# Shaping a minibinder against a cytochrome b5 heme-binding domain

A phenylalanine lies between two prolines in a long loop of the target, a cytochrome b5 heme-binding domain-containing protein from Euteleostomi. That loop, a short helix and a neighbouring strand make up much of the site facing a 78-residue minibinder. All structures and binding outcomes here are computed, with none measured experimentally.

Target sequence: MAVKGAVFDVSAGKEFYGKGAPYNALAGKDSTRAVAKMSLEPEDLISDTTGLTEEQLKSLDDIFENVYKKKYPIVGYTAQRILNDDGSPNSGFKPEDQPHFKIKDEF

Starting binder: SMQVVPVFRAKSPDMKKVERDLEKFLRRVQRRLRGTKRVQLVVVRASKKDRKKIERLVKKMEKKIGDPRIKLLAMYEN

Predicted structure:
Amino acid sequence: MAVKGAVFDVSAGKEFYGKGAPYNALAGKDSTRAVAKMSLEPEDLISDTTGLTEEQLKSLDDIFENVYKKKYPIVGYTAQRILNDDGSPNSGFKPEDQPHFKIKDEF
Amino acid sequence: SMQVVPVFRAKSPDMKKVERDLEKFLRRVQRRLRGTKRVQLVVVRASKKDRKKIERLVKKMEKKIGDPRIKLLAMYEN
């Protein structure tokens, strides 16, 4: 599940993202727009936040920081977050710190 | 169909430990690519102070893994 270009392993949250669970549609998808809008619609399973309100963008940031970063390990990033449009490395890319998952990254 | 870029963080000053950990990481990536021919980008994130050591390590590891589907990209931070 990708949010704000970070890819989270949500397998520990089967009651939310597992088969038959309320948020299953978000699993395995870029759910940035869906999370910001609190939407499960297929058209919102994209990274684009164009046209969202400041309140929706703030909600996205709050959920990213307080739910996903705290509960689920980041296992990768989307190409859109790492690379510029021309395929060159984005010098501004800084991966999130998750010190509570540090030991897991070593295995 | 979201494309995921795995990121390995070189956090140890011990380059032999970093090499062992990076190899384990790339072998996991390699197993996930079983049966595919598409190229997988993998980012190695490291400190700028280790740039020369990491550049040498990345070249060594690409040769050691020997898998043309895997491309390493080093990115550095302060």
């Amino acid at each position: 599940m990708a949010v704000k270009g970070a890819v989270f392993d949500v397998s520990a949250g089967k009651e939310f993202y597992g088969k038959g669970a309320p948020y299953n549609a978000l699993a395995g998808k870029d759910s940035t727009r869906a999370v910001a809008k609190m939407s499960l619609e297929p058209e919102d399973l994209i990274s684009d936040t164009t046209g969202l309100t400041e309140e929706q963008l703030k909600s996205l940031d709050d959920i990213f920081e307080n739910v996903y970063k705290k509960k689920y390990p980041i296992v990768g990033y989307t190409a859109q977050r790492i690379l510029n449009d021309d395929g060159s490395p984005n010098s501004g890319f800084k991966p999130e710190d998750q010190p509570h998952f540090k030991i897991k990254d070593e295995f | 169909s979201m494309q995921v870029v795995p990121v390995f963080r070189a956090k140890s000053p011990d380059m032999k430990k970093v090499e062992r950990d990076l190899e384990k990481f790339l072998r996991r990536v390699q197993r996930r690519l079983r049966g595919t021919k598409r190229v997988q980008l993998v980012v190695v994130r490291a400190s700028k102070k280790d740039r020369k050591k990491i550049e040498r390590l990345v070249k060594k590891m690409e040769k050691k893994i020997g898998d043309p589907r895997i491309k390493l990209l080093a990115m550095y931070e302060n």

The binder's N-terminal segment runs along the target's Tyr77 and Ala79, while its sheet faces the target's Ile82, Pro89, Phe93 and Pro95. Every replacement is made in the working design, meaning the best binder so far.

## Met2Arg + Val43Phe

Does the Met2Arg + Val43Phe design lose predicted affinity? Yes, it does, and the starting binder remains the working design.

The binder's Met2 rests against the target's Ala2, Val7, Lys29, Asp30 and Thr78, and its Val43 against the target's Ile82. The altered binder cannot be placed reliably. Either the new charge or the bulky ring could be responsible.

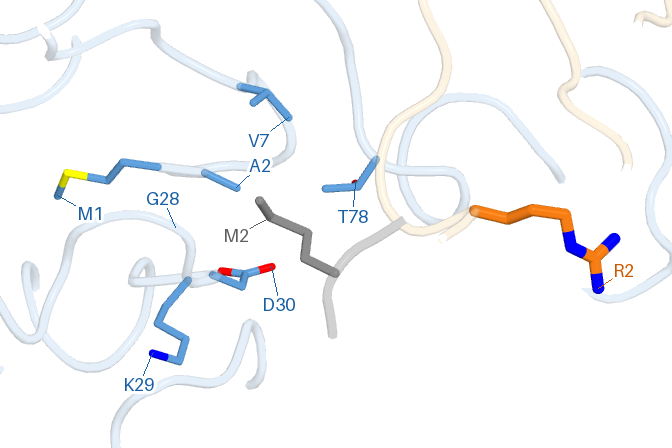
Met2Arg, laid onto the earlier pose, with the old side chain gray, the new one orange and target residues including Ala2, Lys29, Asp30 and Thr78 blue. Each close-up shows one of several predicted models, with close polar atoms joined by dashes; the description keeps to bonds found in a majority of the models.

## Leu41Ser

If the binder carried Leu41Ser, would its modelled binding get stronger? Yes, it would, and Ser41 enters the working design.

Leu41, on the binder's second strand, leans on the target's Leu83. Serine hardly reaches that residue, but the binder's Val5 now packs there, so the smaller side chain may let the N-terminal segment settle closer. The gain comes although the binder's Val4 leaves the target's Gly76 and its Arg9 loses a salt bridge to the target's Asp97.

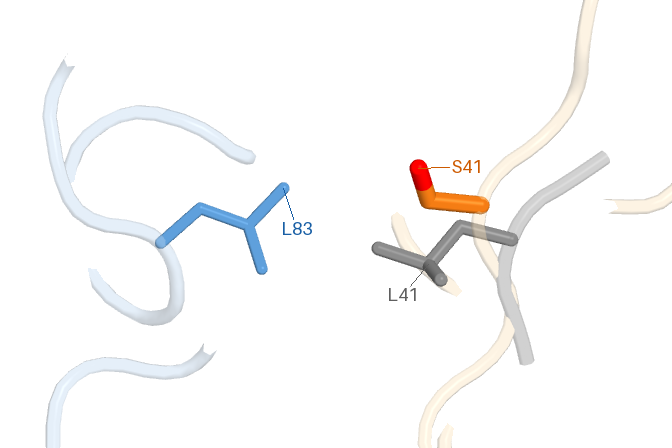
Leu41Ser beside the target's Leu83.

## Gln3His + Phe8Asp

After Gln3His + Phe8Asp, is the binder expected to bind more or less avidly? Far less avidly, it seems, and both replacements are dropped.

The binder's Gln3 shares a backbone hydrogen bond with the target's Ala79, while its Phe8 has no lasting target contact. No dependable pose emerges to explain the loss. Aspartate is a poor strand former and might unsettle the binder's first strand, but histidine could also contribute.

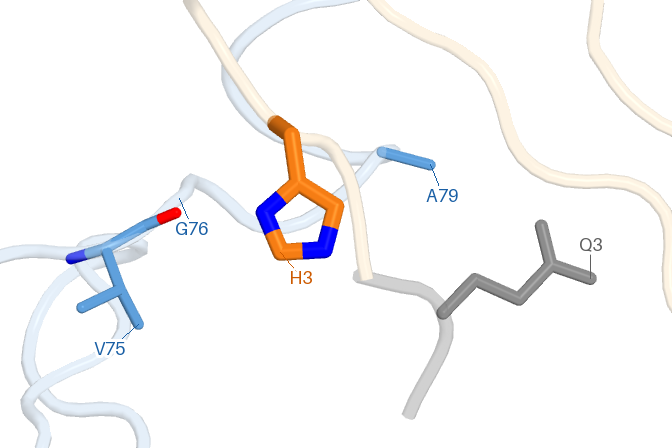
Gln3His, superimposed on the earlier pose, near the target's Val75, Gly76 and Ala79.

## Met2Asn

Is it fair to say that Met2Asn outperforms the working design in predicted binding? No, it underperforms, so methionine stays.

Methionine nestles among the target's Ala2, Lys29, Asp30 and Thr78, whereas asparagine only grazes the target's Asp30, Ser47 and Gln80. A short polar amide apparently cannot supply the packing of a long, flexible nonpolar chain.

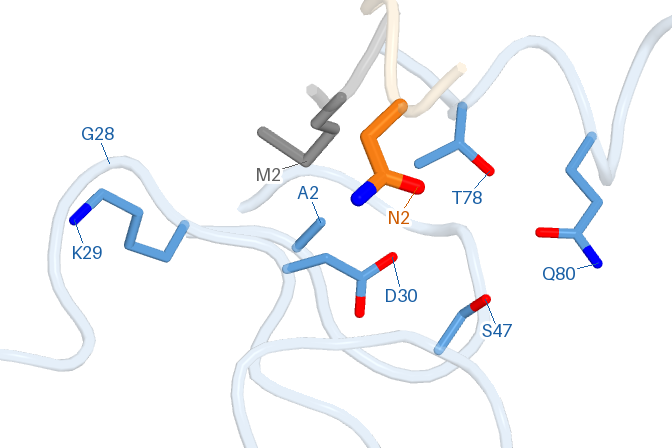
Met2Asn with target residues including Lys29, Asp30, Ser47, Thr78 and Gln80.

## Gln3Asn

Following Gln3Asn, how does the binder compare with the working design? It is predicted to bind comparably, and the replacement is not kept.

Asparagine preserves the backbone hydrogen bond to the target's Ala79 and also packs against that residue. A bond between main chains needs no particular side chain, which probably explains the tolerance.

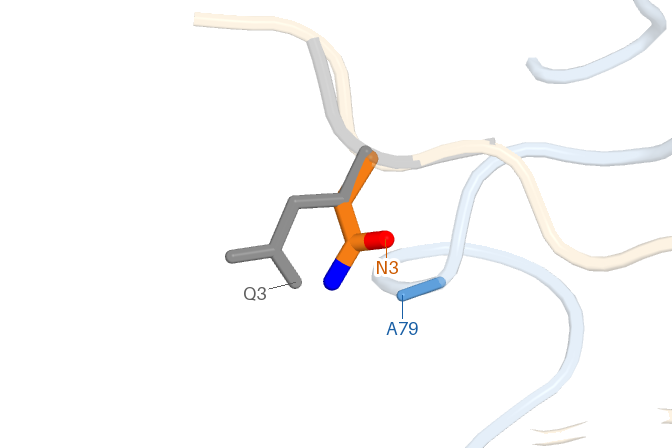
Gln3Asn next to the target's Ala79.

## Arg28Phe + Leu73Tyr + Ala74Ile + Met75Trp

Does Arg28Phe + Leu73Tyr + Ala74Ile + Met75Trp cost the binder computed affinity? Yes, a great deal, and the design is discarded.

On the binder's third strand, Leu73 and Met75 cover the target's Pro89, Ala74 skims it, and Met75 also meets the target's Phe93. Arg28, in the binder's first helix, lies against the target's Phe107. The new design has no trustworthy pose. Larger side chains may crowd the target loop, though no single replacement can be blamed.

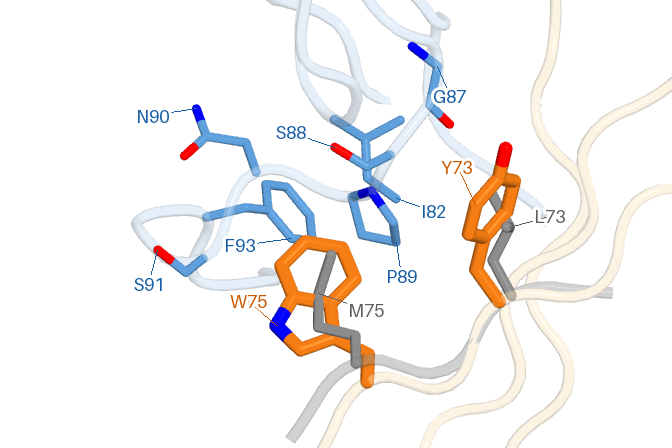
Met75Trp and Leu73Tyr with target residues including Ile82, Pro89 and Phe93.

## Met75Leu

If the binder carried Met75Leu, would predicted binding strengthen? No, it would stay about the same, so the working design is unchanged.

Leucine contacts the target's Pro89 and Phe93 just as methionine does. Either medium-sized nonpolar side chain appears to suit these rings.

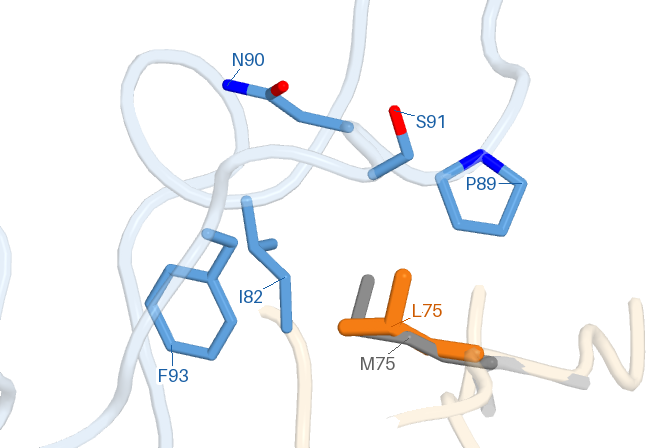
Met75Leu facing the target's Ile82, Pro89 and Phe93.

## Gln3Glu + Lys60Phe + Ile65Phe + Met75Leu

After Gln3Glu + Lys60Phe + Ile65Phe + Met75Leu, does the modelled binder bind more or less avidly? Apparently neither, and the set is not carried forward.

The binder's Glu3 keeps the backbone bond to the target's Ala79 and adds packing there, while its Leu75 still covers the target's Pro89 and Phe93. Positions 60 and 65, in the binder's second helix, make no persistent target contact before or after. A salt bridge forms between the binder's Arg28 and the target's Glu106 without evident net benefit.

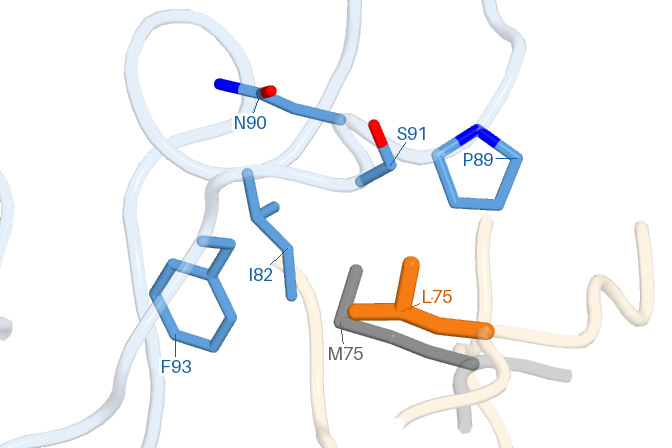
Met75Leu in this combination, near the target's Pro89 and Phe93.

## Phe25Tyr + Arg45Tyr

Is it true that Phe25Tyr + Arg45Tyr outperforms the working design in predicted binding? Yes, by a wide margin, and both tyrosines are carried forward.

In the binder's first helix, position 25 shifts its packing from the target's Phe107 to Glu106. On the second strand, Tyr45 meets the target's Pro95 as arginine did. The binder's Pro6 and Arg32 also gain contact with the target's Phe107, and its Met75 with the target's Asn90. Aromatic rings often stack well on proline, which offers one explanation, but the two replacements cannot be credited separately.

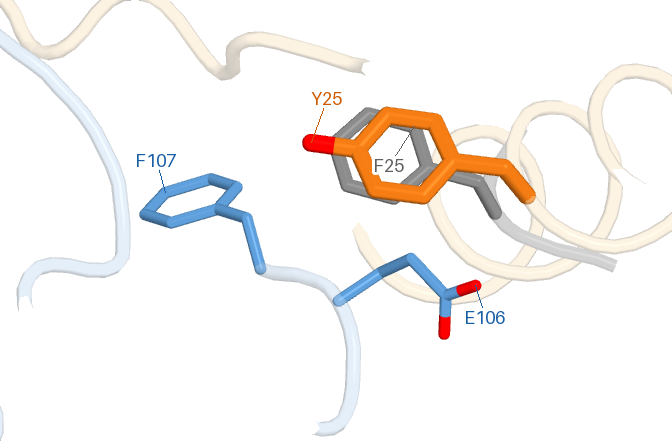
Phe25Tyr beside the target's Glu106 and Phe107.

## Arg32Met + Met75Gln

Following Arg32Met + Met75Gln, how does computed binding compare with that of the working design? It is worse, and neither replacement stays.

Arg32, in the binder's first helix, lies against the target's Phe107 and hydrogen-bonds to its backbone. Methionine does neither, and the binder's Pro6 loses that residue too. The binder's Gln75 retains the target's Pro89 and Phe93 and bonds to the Asn90 backbone, but gives up Ile82. That bond, and new contact between the binder's Tyr45 and the target's Phe93, seem not to offset the losses or the cost of a polar amide among nonpolar groups.

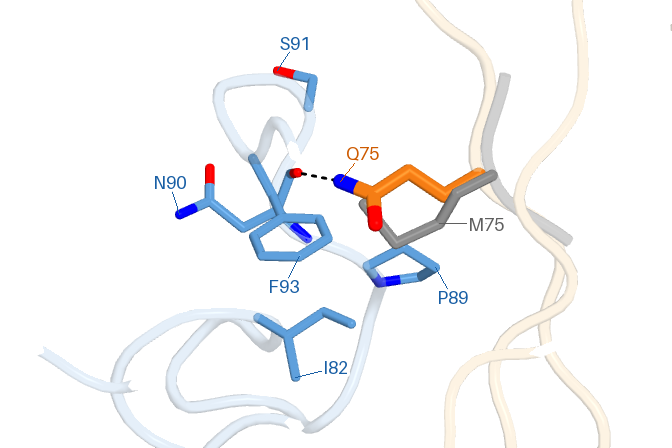
Met75Gln with the target's Ile82, Pro89, Asn90 and Phe93.

## Asp14Asn

Does the Asp14Asn design lose predicted affinity? No, it is preserved, and the working design stands.

Neither side chain engages the target steadily from this binder loop, so removing the charge probably matters little.

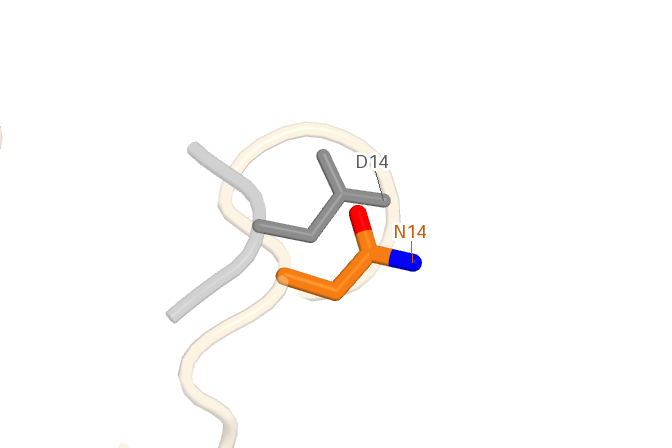
Asp14Asn, with no target residue near enough to draw.

## Gln3Glu

If the binder carried Gln3Glu alone, would modelled binding get stronger? No, it would stay level, and the design is not adopted.

Glutamate maintains the main-chain bond to the target's Ala79 and rests against it. As with asparagine, the added packing seems to count for little.

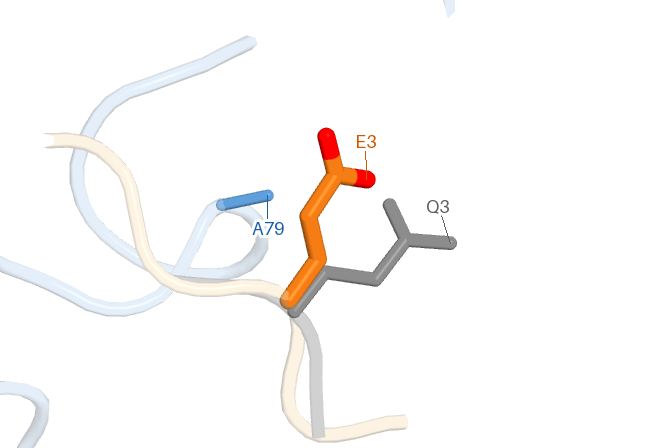
Gln3Glu next to the target's Ala79.

## Arg9Gly + Ala74Ser

After Arg9Gly + Ala74Ser, is binding expected to be more or less avid? Apparently neither, so the working design stays as it is.

Arg9, on the binder's first strand, contacts the target's Pro95 and hydrogen-bonds to the Glu96 backbone, whereas glycine merely brushes the target's Phe101. The binder's Ser74, like alanine, only skims the target's Pro89. The arginine's contacts therefore look dispensable in this setting.

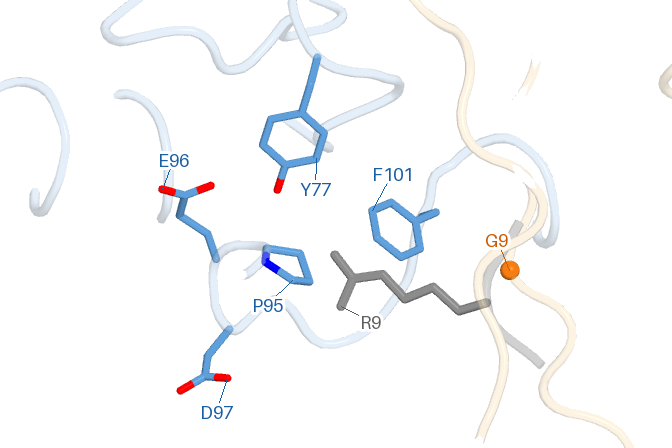
Arg9Gly with the target's Tyr77, Pro95, Glu96, Asp97 and Phe101.

## Val43Leu + Lys71Arg

Is it accurate to say that Val43Leu + Lys71Arg outperforms the working design in computed binding? No, it underperforms and is set aside.

The binder's Leu43 reaches the target's Phe93 as well as Ile82. Arg71, on the binder's third strand, hydrogen-bonds to the backbone of the target's Gly87, which lysine scarcely met, and its Arg28 gains the target's Phe107. However, the binder's Val5 loses the target's Leu83, and its Met75 loses the target's Ile82. The larger side chains may gain contacts by propping their neighbours away from the target helix.

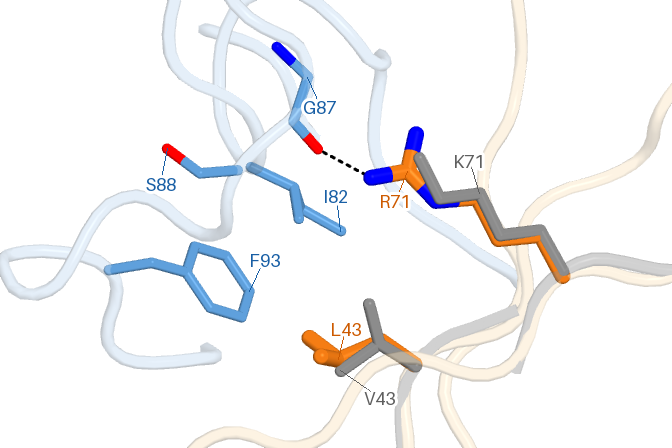
Val43Leu + Lys71Arg near the target's Ile82, Gly87, Ser88 and Phe93.

## Arg28Lys

Following Arg28Lys, how does the binder compare with the working design? Predicted binding is comparable, and arginine is retained.

Arginine here only grazes the target's Glu106, and lysine only grazes its Phe107. Keeping the positive charge at so peripheral a position presumably disturbs little.

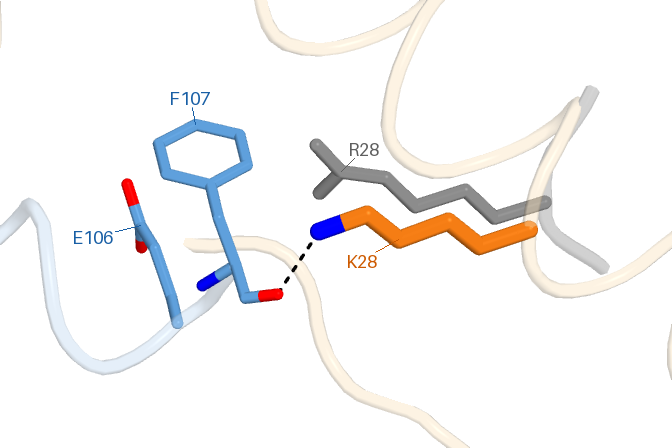
Arg28Lys beside the target's Glu106 and Phe107.

## Met2Asp

Does the Met2Asp design lose modelled affinity? Yes, it does, and methionine remains.

The packing against the target's Ala2, Lys29, Asp30 and Thr78 disappears, and the new carboxylate sits near the like charge of Asp30. Repulsion probably contributes, but neutral asparagine also fares poorly, suggesting lost packing as the shared cause.

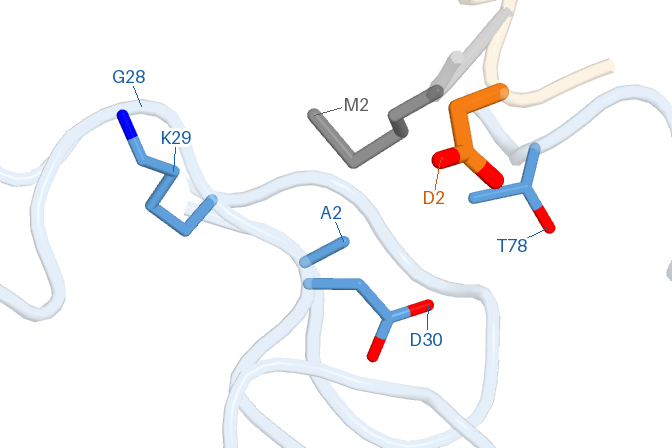
Met2Asp among the target's Ala2, Gly28, Lys29, Asp30 and Thr78.

## Gln3Glu + Val4Ile + Arg9Gln + Met75Leu

If the binder carried Gln3Glu + Val4Ile + Arg9Gln + Met75Leu, would predicted binding get stronger? Yes, it would, and all four join the working design.

The binder's Glu3 bonds to and packs against the target's Ala79. Its Ile4 keeps the target's Val7 but leaves Phe107, and its Gln9 keeps the target's Pro95 without the bond to Glu96. Its Leu75 holds the target's Pro89 and Phe93 while releasing Ile82 and Asn90, and its Tyr45 now reaches the target's Phe93.

Gln3Glu and Met75Leu are each neutral alone, which hints at Ile4, Gln9 or a joint effect. The contacts do not settle which.

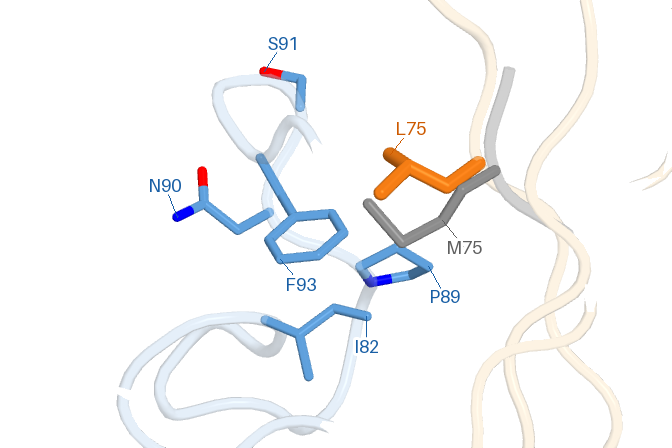
Met75Leu with the target's Ile82, Pro89, Asn90, Ser91 and Phe93.

## The resulting binder

The best design overall carries Gln3Glu + Val4Ile + Arg9Gln + Phe25Tyr + Leu41Ser + Arg45Tyr + Met75Leu. It is predicted to bind far better than the starting binder, with a confidently modelled interface.

Final sequence: SMEIVPVFQAKSPDMKKVERDLEKYLRRVQRRLRGTKRVQSVVVYASKKDRKKIERLVKKMEKKIGDPRIKLLALYEN

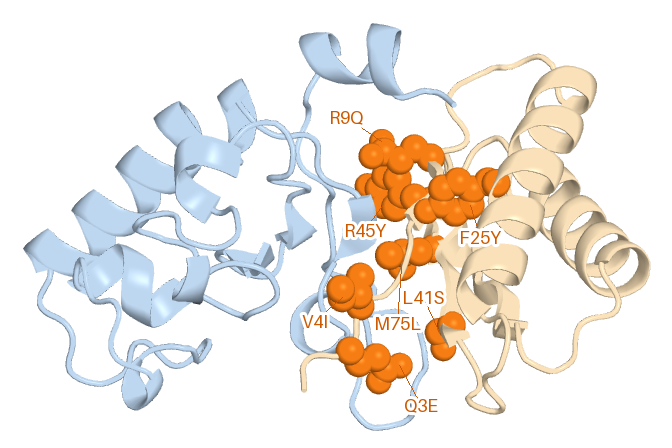
The whole final complex, with the target pale blue, the binder pale orange and side chains that differ from the start as orange spheres.

## What this target wants from a binder

The predictions favor an N-terminal segment whose backbone, at binder positions 3 and 5, pairs with the target's Ala79 and Tyr77. Nonpolar side chains support it: the binder's Met2 beside the target's Lys29, Asp30 and Thr78, its Ile4 on the target's Val7, its Val5 on the target's Ile82 and Leu83, and its Val7 on the target's Tyr77. Binder position 3 accepts glutamine, asparagine or glutamate.

Across the binder's sheet, they favor a small serine at 41, valine at 43 against the target's Ile82, and leucine at 73 with leucine or methionine at 75 over the target's Pro89 and Phe93 loop. Tyrosine at 45 covers the target's Phe93 and Pro95, though its benefit is seen only together with tyrosine at 25. Binder position 9 does not appear to need arginine.

The clearest thing to avoid is a short polar or acidic residue at binder position 2. On the less direct evidence of combined replacements, the predictions also disfavor arginine at 2, aspartate at 8, extra bulk at 43 or 73 to 75, and glutamine at 75 paired with the loss of the binder's Arg32.